# Refining a nanobody against a DUF433 protein

Target, a DUF433 domain-containing protein from a Chloroflexota bacterium: MATSKTKLHDERLIAEHVEPKDFRAGGRADARTSGGVPIWALIGHLRVVEGGVDEVASAYDLPREEVEAALAYYRRNKAYIDARLLLNSD

Starting nanobody: QVQLQESGGGLVQAGGSLRLSCAASGTTLRIKGGGWYRQAPGKEREFVAAINSRDGTMYADSVKGRFTISRDNAKNTVYLQMNSLKPEDTAVYYCAVELDTGIDIFPDLYWGQGTQVTVSS

Structure prediction before any mutation:
């Protein structure tokens, strides 16, 4: 389980790097980092690379912190992001 | 202008069944896939079920074996069959769909306005 210190760190990353979406524009399922990449896309890429956050950040030309924010957001919204990945997997 | 129309909600006794429908109108765009989410009073919206363009599915643990998501391409509609309903299933149910724009590599979902499902004990 995440500690209180980890939860505070995750909340800071989300506040700094994740742009909320209007409900009619996808809401939590389609949230994006400030660099414009959907959280679900970053999480999907993280699942298939061995180089982790640094490799994904390089691939999308994003600061490392935005990919870390995607992970923080995913931890709080797992079902939304997993379902959104399912929709994209055809 | 794209509009999603949810229907099939209502009041039902525990153990009963309902079928929710979500149809896209105001567009020639096809539904690639969709999902259902629900929100009970005082709770956050939660995932219920999703289906993609190849009929792959995902369900929340609380509904597995009782709910079935499906889609009908000819009618441009996504369905949720809800069986063995429990009072805990009482919520507003929202549909969300991905439309095939053919252009956007990161398309946003479109959300319905919600339909009330009330399961009495």
């Amino acid at each position: 389980m995440a500690t209180s210190k980890t939860k505070l760190h995750d909340e800071r990353l989300i506040a700094e790097h994740v742009e909320p979406k209007d409900f009619r524009a996808g809401g939590r399922a389609d949230a994006r980092t400030s660099g414009g990449v959907p959280i679900w896309a970053l999480i999907g890429h993280l699942r298939v690379v061995e180089g982790g956050v640094d490799e994904v950040a390089s691939a999308y030309d994003l600061p490392r912190e935005e990919v870390e924010a995607a992970l923080a957001y995913y931890r709080r919204n797992k079902a939304y992001i997993d379902a959104r990945l399912l929709l994209n997997s055809d | 202008q794209v509009q999603l129309q949810e229907s099939g909600g209502g009041l039902v006794q525990a153990g009963g069944s309902l079928r929710l429908s979500c149809a896209a109108s105001g567009t020639t765009l096809r539904i690639k896939g969709g999902g259902w989410y629900r929100q009970a009073p005082g709770k956050e919206r939660e995932f219920v079920a999703a289906i993609n363009s190849r009929d792959g599915t995902m369900y929340a643990d609380s509904v597995k074996g009782r709910f079935t998501i499906s889609r009908d391409n000819a009618k441009n509609t996504v369905y949720l069959q809800m069986n063995s309903l429990k009072p805990e299933d009482t919520a507003v149910y929202y549909c969300a769909v991905e439309l095939d724009t053919g252009i956007d590599i990161f398309p946003d979902l479109y959300w319905g306005q919600g339909t009330q499902v009330t399961v009495s004990s």

The site combined a helical stretch of the target around Tyr80, Arg84, Leu86 and Leu87 with a patch around Asp30, Arg32 and Trp40. The nanobody met it with CDR2, CDR3 and framework residues. Numbering is sequential along each chain, with no antibody scheme. All structures and effects here were computed, and none was confirmed by experiment.

## Step 1: N52E, R54N

In the binder's CDR2, Asn52 hydrogen-bonded to target Ser89 and the Leu86 backbone, while Arg54 lay against target Asp90. Relative to the starting design, N52E with R54N seemed to strongly disfavor complex formation. No reliable pose emerged. Adding negative charge and removing positive charge near Asp90 may have been unfavorable.

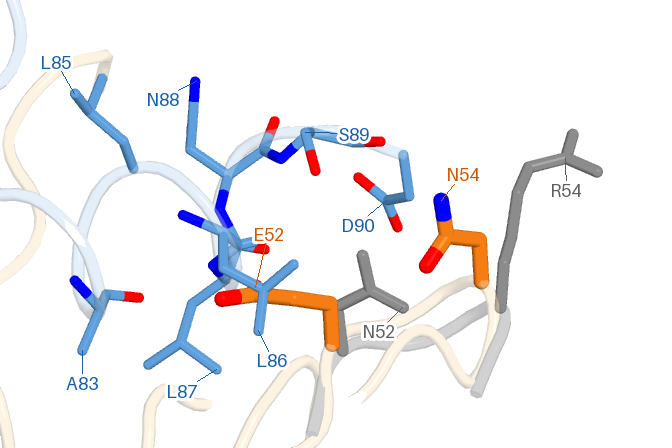
N52E and R54N overlaid on the earlier pose near target Leu86, Ser89 and Asp90, with old side chains gray, new ones orange and target residues blue. Throughout, dashed lines are the polar contacts of just the one model drawn; the text counts only contacts that most of the models share.

## Step 2: R30Y, G34W

In CDR1, Arg30 had no lasting target contact and Gly34 grazed target Leu87. On this prediction, R30Y with G34W would make binding stronger, and the variant became the running best. Neither new side chain added contacts, but binder Lys32 gained a hydrogen bond to target Asn88, suggesting an indirect effect on the loop.

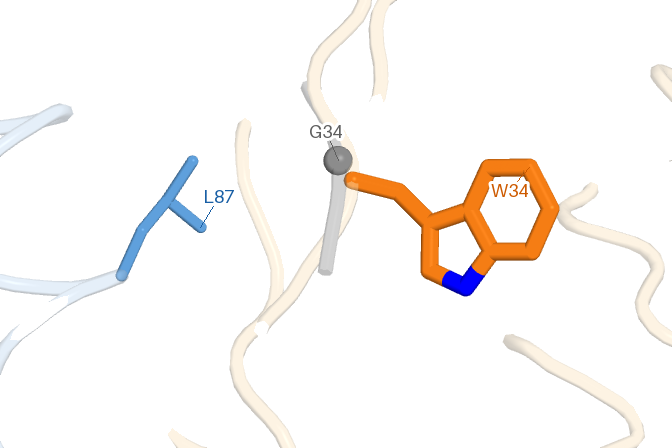
G34W beside target Leu87.

## Step 3: Y30R, G33W, T57M, E98L

Binder Tyr30 was free of the target, while Gly33 and Thr57 brushed target Leu87 and Leu86, respectively. CDR3's Glu98 formed a salt bridge with target Arg84 and a hydrogen bond with Asn88. In this variant, the modelled interaction was greatly weakened. It had no dependable pose, leaving the cause open, though tryptophan could have crowded the space at Gly33.

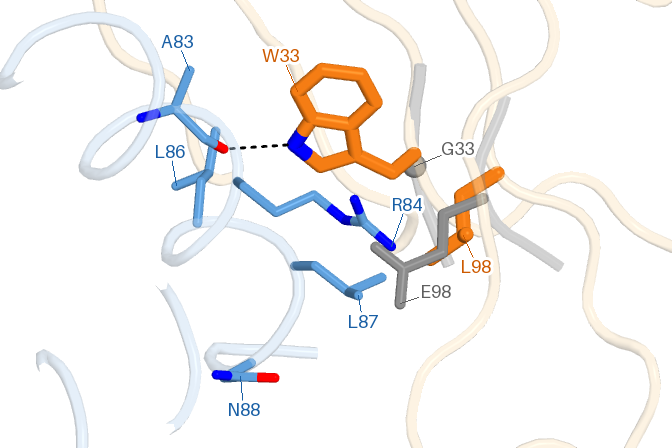
E98L and G33W near target Arg84, Leu87 and Asn88.

## Step 4: Y30R, W34A

These mutations replaced both CDR1 aromatics, of which only Trp34 reached the target, lightly, at Leu87. Relative to the running best, they seemed to disfavor complex formation. Ala34 still grazed Leu87, but binder Lys32 lost its bond to target Asn88, again suggesting an indirect effect.

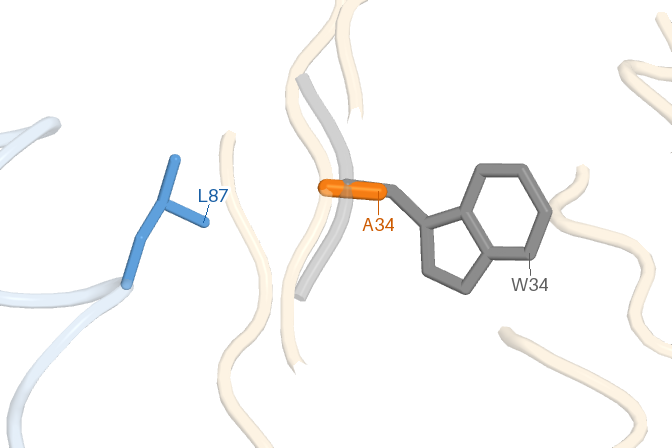
W34A beside target Leu87.

## Step 5: N52M, S53R, M58V, E98I

Binder Asn52 and Glu98 made the polar contacts described above, Ser53 had no steady partner, and Met58 rested on target Ala79, Asp82 and Ala83. The prediction was that these mutations would make binding much weaker. No pose was well supported, perhaps because several hydrogen bonds and some packing were removed together.

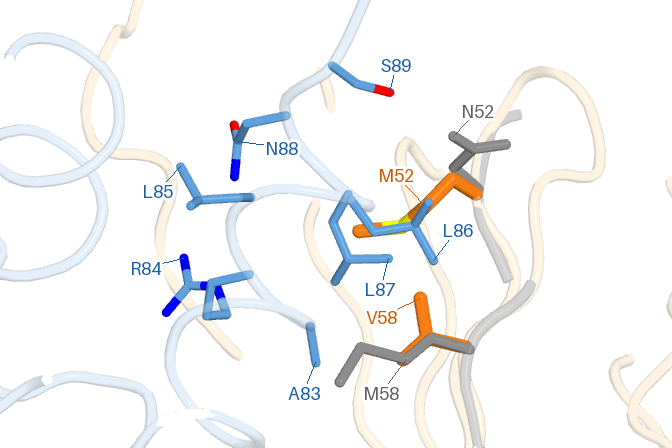
N52M and M58V overlaid on the earlier pose near target Ala83, Leu86 and Ser89.

## Step 6: D108S, L109D

In CDR3, Asp108 formed a salt bridge with target Arg32, close to the like-charged Asp30. Binder Leu109 packed against target Arg84 and made a backbone hydrogen bond to Asp30. In this variant, the predicted interaction was sharply weakened, with no reliable pose. The pair likely sacrificed the salt bridge and hydrophobic packing while placing a new carboxylate near Asp30.

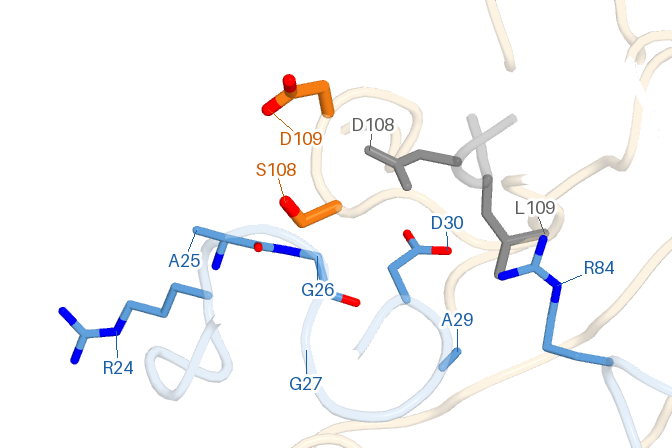
D108S and L109D overlaid on the earlier pose near target Asp30 and Arg84.

## Step 7: A50Y, N52T, G56S, D108G

CDR2's Ala50 and Gly56 sat lightly against target Leu86, while Asn52 and Asp108 supplied polar contacts. Compared with the running best, the four mutations appeared to strongly disfavor the complex. Its geometry was uncertain, but lost polar contacts or crowding by Tyr50 could have been responsible.

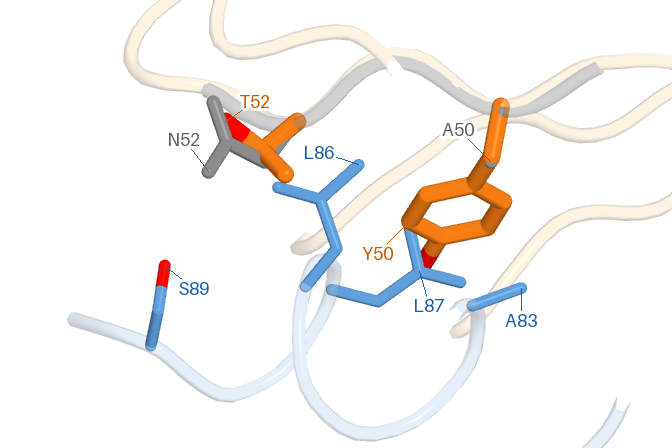
N52T and A50Y overlaid on the earlier pose near target Ala83, Leu86 and Ser89.

## Step 8: W34Y, P107N

Binder Trp34 skimmed target Leu87, and CDR3's Pro107 hydrogen-bonded through its backbone to target Arg84. On this prediction, W34Y with P107N would make binding about the same, so the running best stood. Both contacts survived, plausibly because neither required a particular side chain.

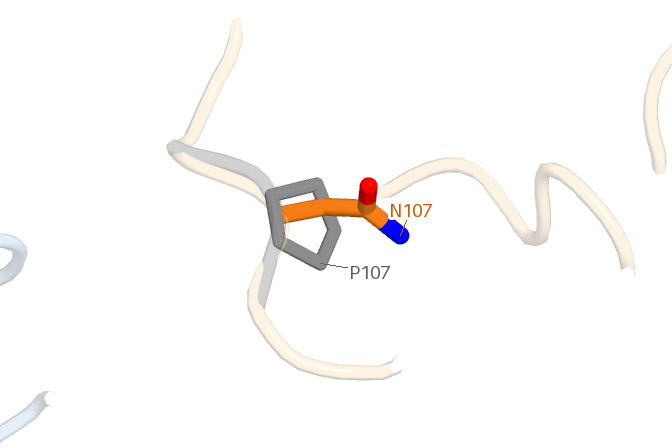
P107N, with no target residue near enough to be drawn.

## Step 9: T57R, L109P

Binder Thr57 lay at the edge of target Leu86, and Leu109 engaged target Asp30 and Arg84. In this variant, the computed interaction was greatly weakened. Arg57 added nothing, and Pro109 kept the Arg84 packing but lost the bond to Asp30. Proline has no backbone NH to donate, which probably contributed.

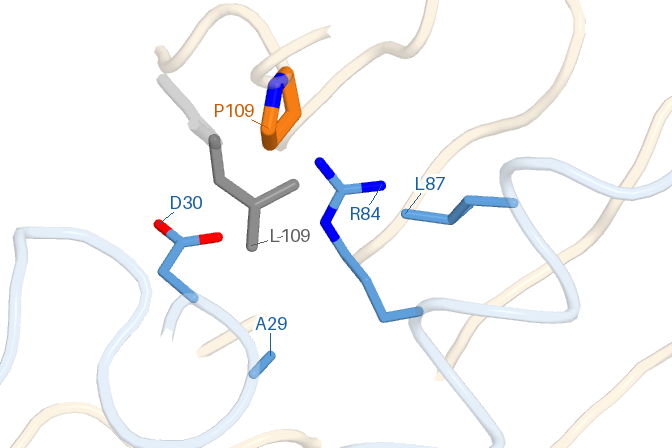
L109P near target Asp30 and Arg84.

## Step 10: N52S, F106V, D108R, L109D

CDR3's Phe106 nestled against target Val37, Pro38, Trp40 and Ala41, and the other three binder residues made hydrogen bonds or a salt bridge. Relative to the running best, the set seemed to disfavor complex formation. The nanobody moved to the target's N-terminal region, with Asp109 against Lys5 and Leu8. Too few anchors may have remained at the original site.

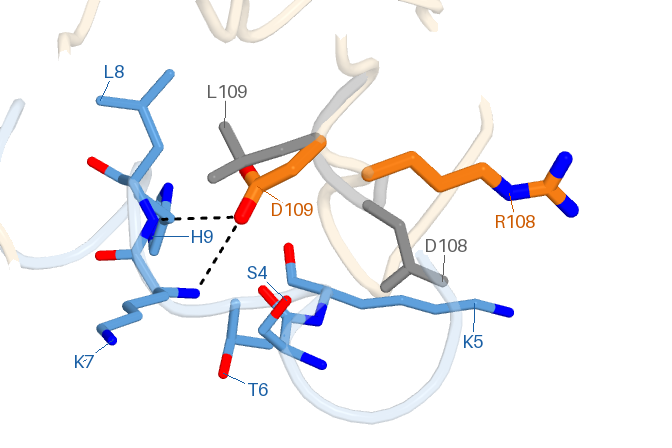
L109D and D108R with the two binders superimposed, near target Lys5, Thr6, Lys7 and Leu8.

## Step 11: G56I, L109P

Binder Gly56 only brushed target Leu86, while Leu109 held target Asp30 and Arg84. By this prediction, G56I with L109P would make binding much weaker. Ile56 packed against Leu86, but Pro109 retained only faint contacts and again lost the backbone bond. The recurrence pointed toward proline as the liability.

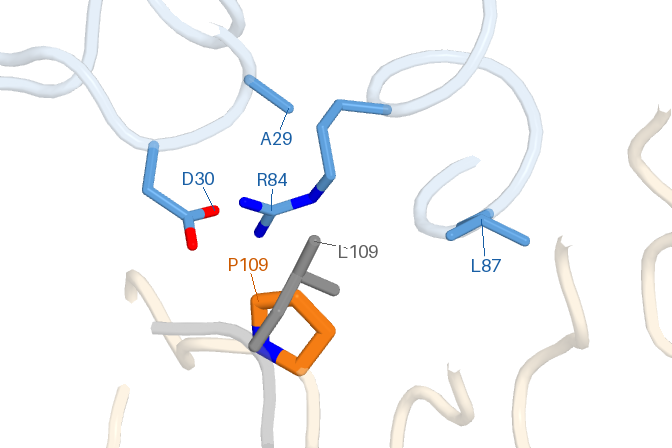
L109P beside target Asp30, Arg84 and Leu87.

## Step 12: G33S, T57S

Binder Gly33 and Thr57 made marginal contact with target Leu87 and Leu86, respectively. In the double-serine variant, the modelled interaction was severely weakened, without a trustworthy pose. Such light contacts did not explain this, although CDR1 might need a backbone shape that glycine allows.

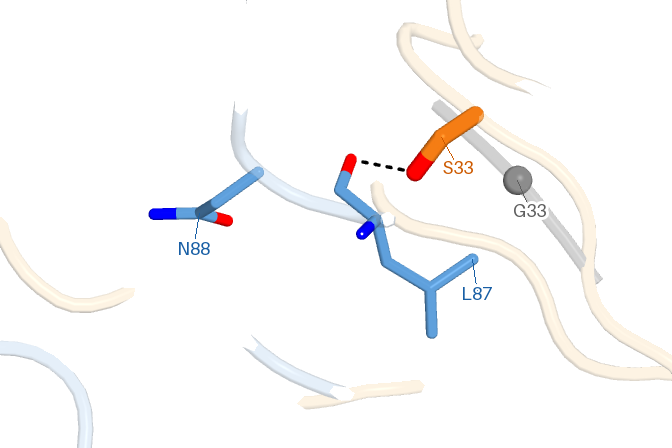
G33S near target Leu87 and Asn88.

## Step 13: N52T, L109W

Binder Asn52 bonded to target Leu86 and Ser89, and Leu109 sat between target Asp30 and Arg84. Against the running best, N52T with L109W seemed to strongly disfavor the complex, and no pose was convincing. Threonine may have been too short for those bonds, or tryptophan too bulky for the space.

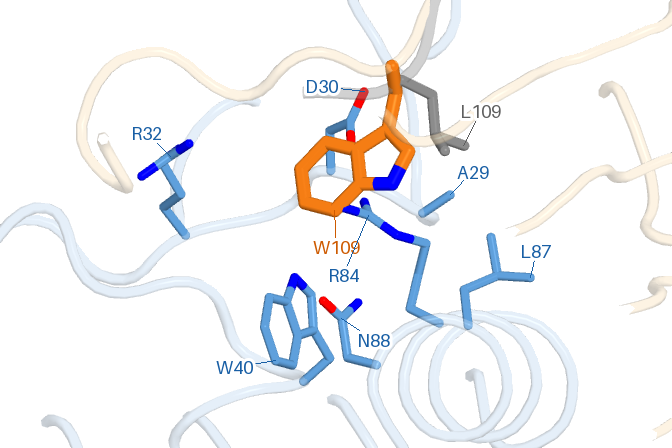
L109W overlaid on the earlier pose near target Asp30, Trp40, Arg84 and Leu87.

## Step 14: G33K, I51E

Binder Gly33 and CDR2's Ile51 both grazed target Leu87, and Ile51 also reached Leu86. As predicted here, G33K with I51E would make binding far weaker. No reliable pose resulted. Charges near these leucines could be costly, as could losing the glycine or an isoleucine that usually supports the nanobody's core.

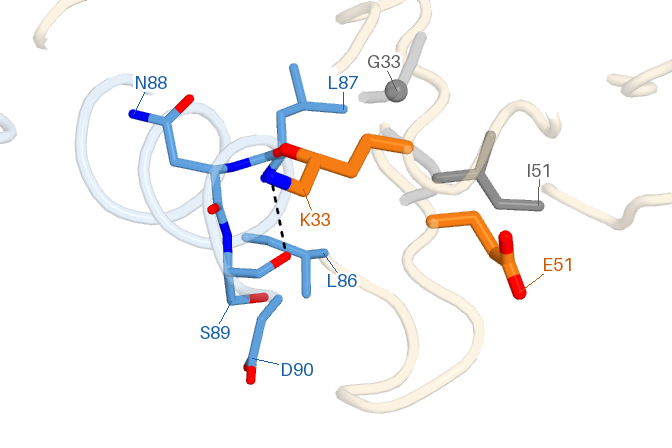
G33K and I51E near target Leu86, Leu87 and Asn88.

## Step 15: W34G, G56I, E98L, G102D

Binder Trp34 and Gly56 skimmed the target leucines, Glu98 paired with target Arg84, and CDR3's Gly102 had no steady partner. In this variant, the predicted interaction was strengthened, and all four mutations were carried forward.

Ile56 packed against target Leu86, and Leu98 against Arg84, Leu87 and Asn88. Binder Leu109 regained contact with Leu87, while Gly34 and Asp102 added no contacts. Better hydrophobic coverage probably outweighed the lost salt bridge, though no mutation was isolated. G56I and E98L had both appeared in poor variants, showing how companion mutations can obscure a useful change.

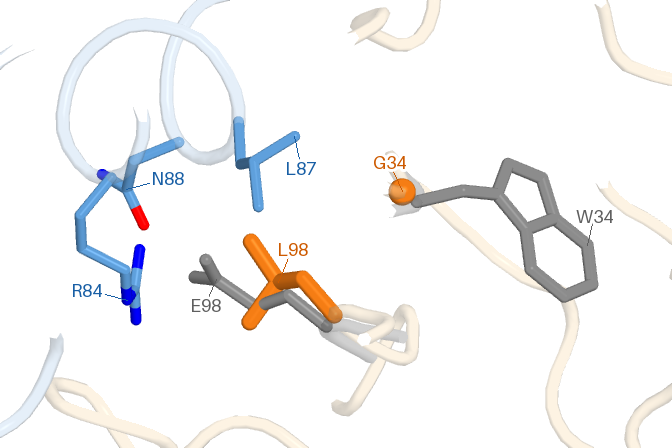
E98L and W34G near target Arg84, Leu87 and Asn88.

## Step 16: D55G, F106W

CDR2's Asp55 had no lasting contact, while binder Phe106 occupied the patch around target Trp40. Relative to the running best, D55G with F106W seemed to favor complex formation, and both were kept. Trp106 preserved the backbone bond to target Arg32 and the packing against Val37, Pro38 and Trp40, and exchanged Ala41 for Tyr60. The larger ring probably filled this hydrophobic patch better, although Gly55 could have helped indirectly.

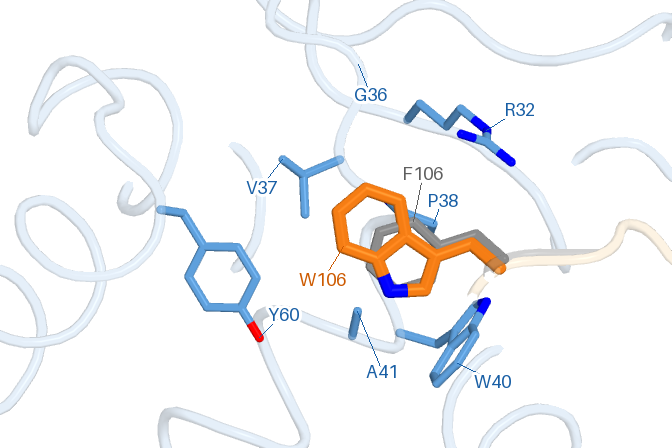
F106W among target Val37, Pro38, Trp40 and Tyr60.

## Step 17: G34A, T57S

Binder Gly34 and Thr57 lightly touched target Leu87 and Leu86, respectively. On this prediction, G34A with T57S would leave binding essentially unchanged, and neither was kept. Both light contacts persisted, and binder Met58 gained packing against Leu86. Tolerance of T57S here suggested that G33S had caused the loss in step 12, albeit in a different background.

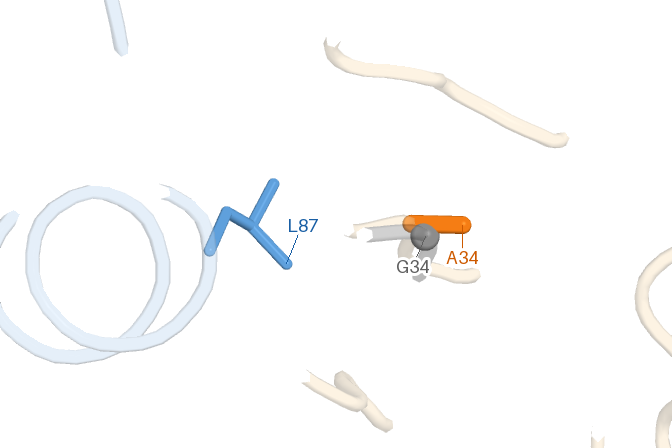
G34A beside target Leu87.

## What the predictions favor

The best design came from step 16 and carried R30Y, D55G, G56I, E98L, G102D and F106W. It had a confidently modelled interface and was predicted to bind far better than the start.

Final nanobody: QVQLQESGGGLVQAGGSLRLSCAASGTTLYIKGGGWYRQAPGKEREFVAAINSRGITMYADSVKGRFTISRDNAKNTVYLQMNSLKPEDTAVYYCAVLLDTDIDIWPDLYWGQGTQVTVSS

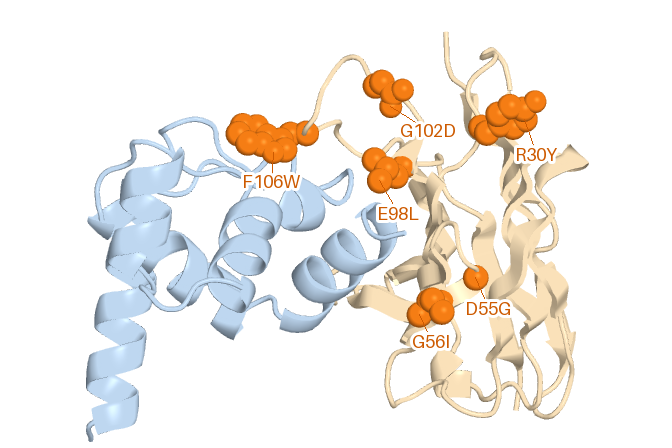
The final complex, with the target pale blue, the binder pale orange and side chains differing from the start as orange spheres.

The predictions favored hydrophobic coverage of target Leu86 and Leu87 by binder Ile56, Leu98 and Leu109, and a large aromatic at binder position 106 against target Trp40 and Tyr60. Binder Tyr37, Phe47 and Met58 covered target Ala79, Tyr80 and Ala83, while binder Glu44 paired with target Arg28. The framework contacts were never tested by mutation.

Favored designs also kept binder Asn52 bonded to target Ser89, Asp108 paired with target Arg32, and the Leu109 backbone bonded to target Asp30. Binder positions 34 and 107 appeared tolerant.

The predictions argued against replacing binder Gly33, Asn52 or Asp108, and against proline, aspartate or tryptophan at position 109. Because these mutations always came with others, each caution remains an inference.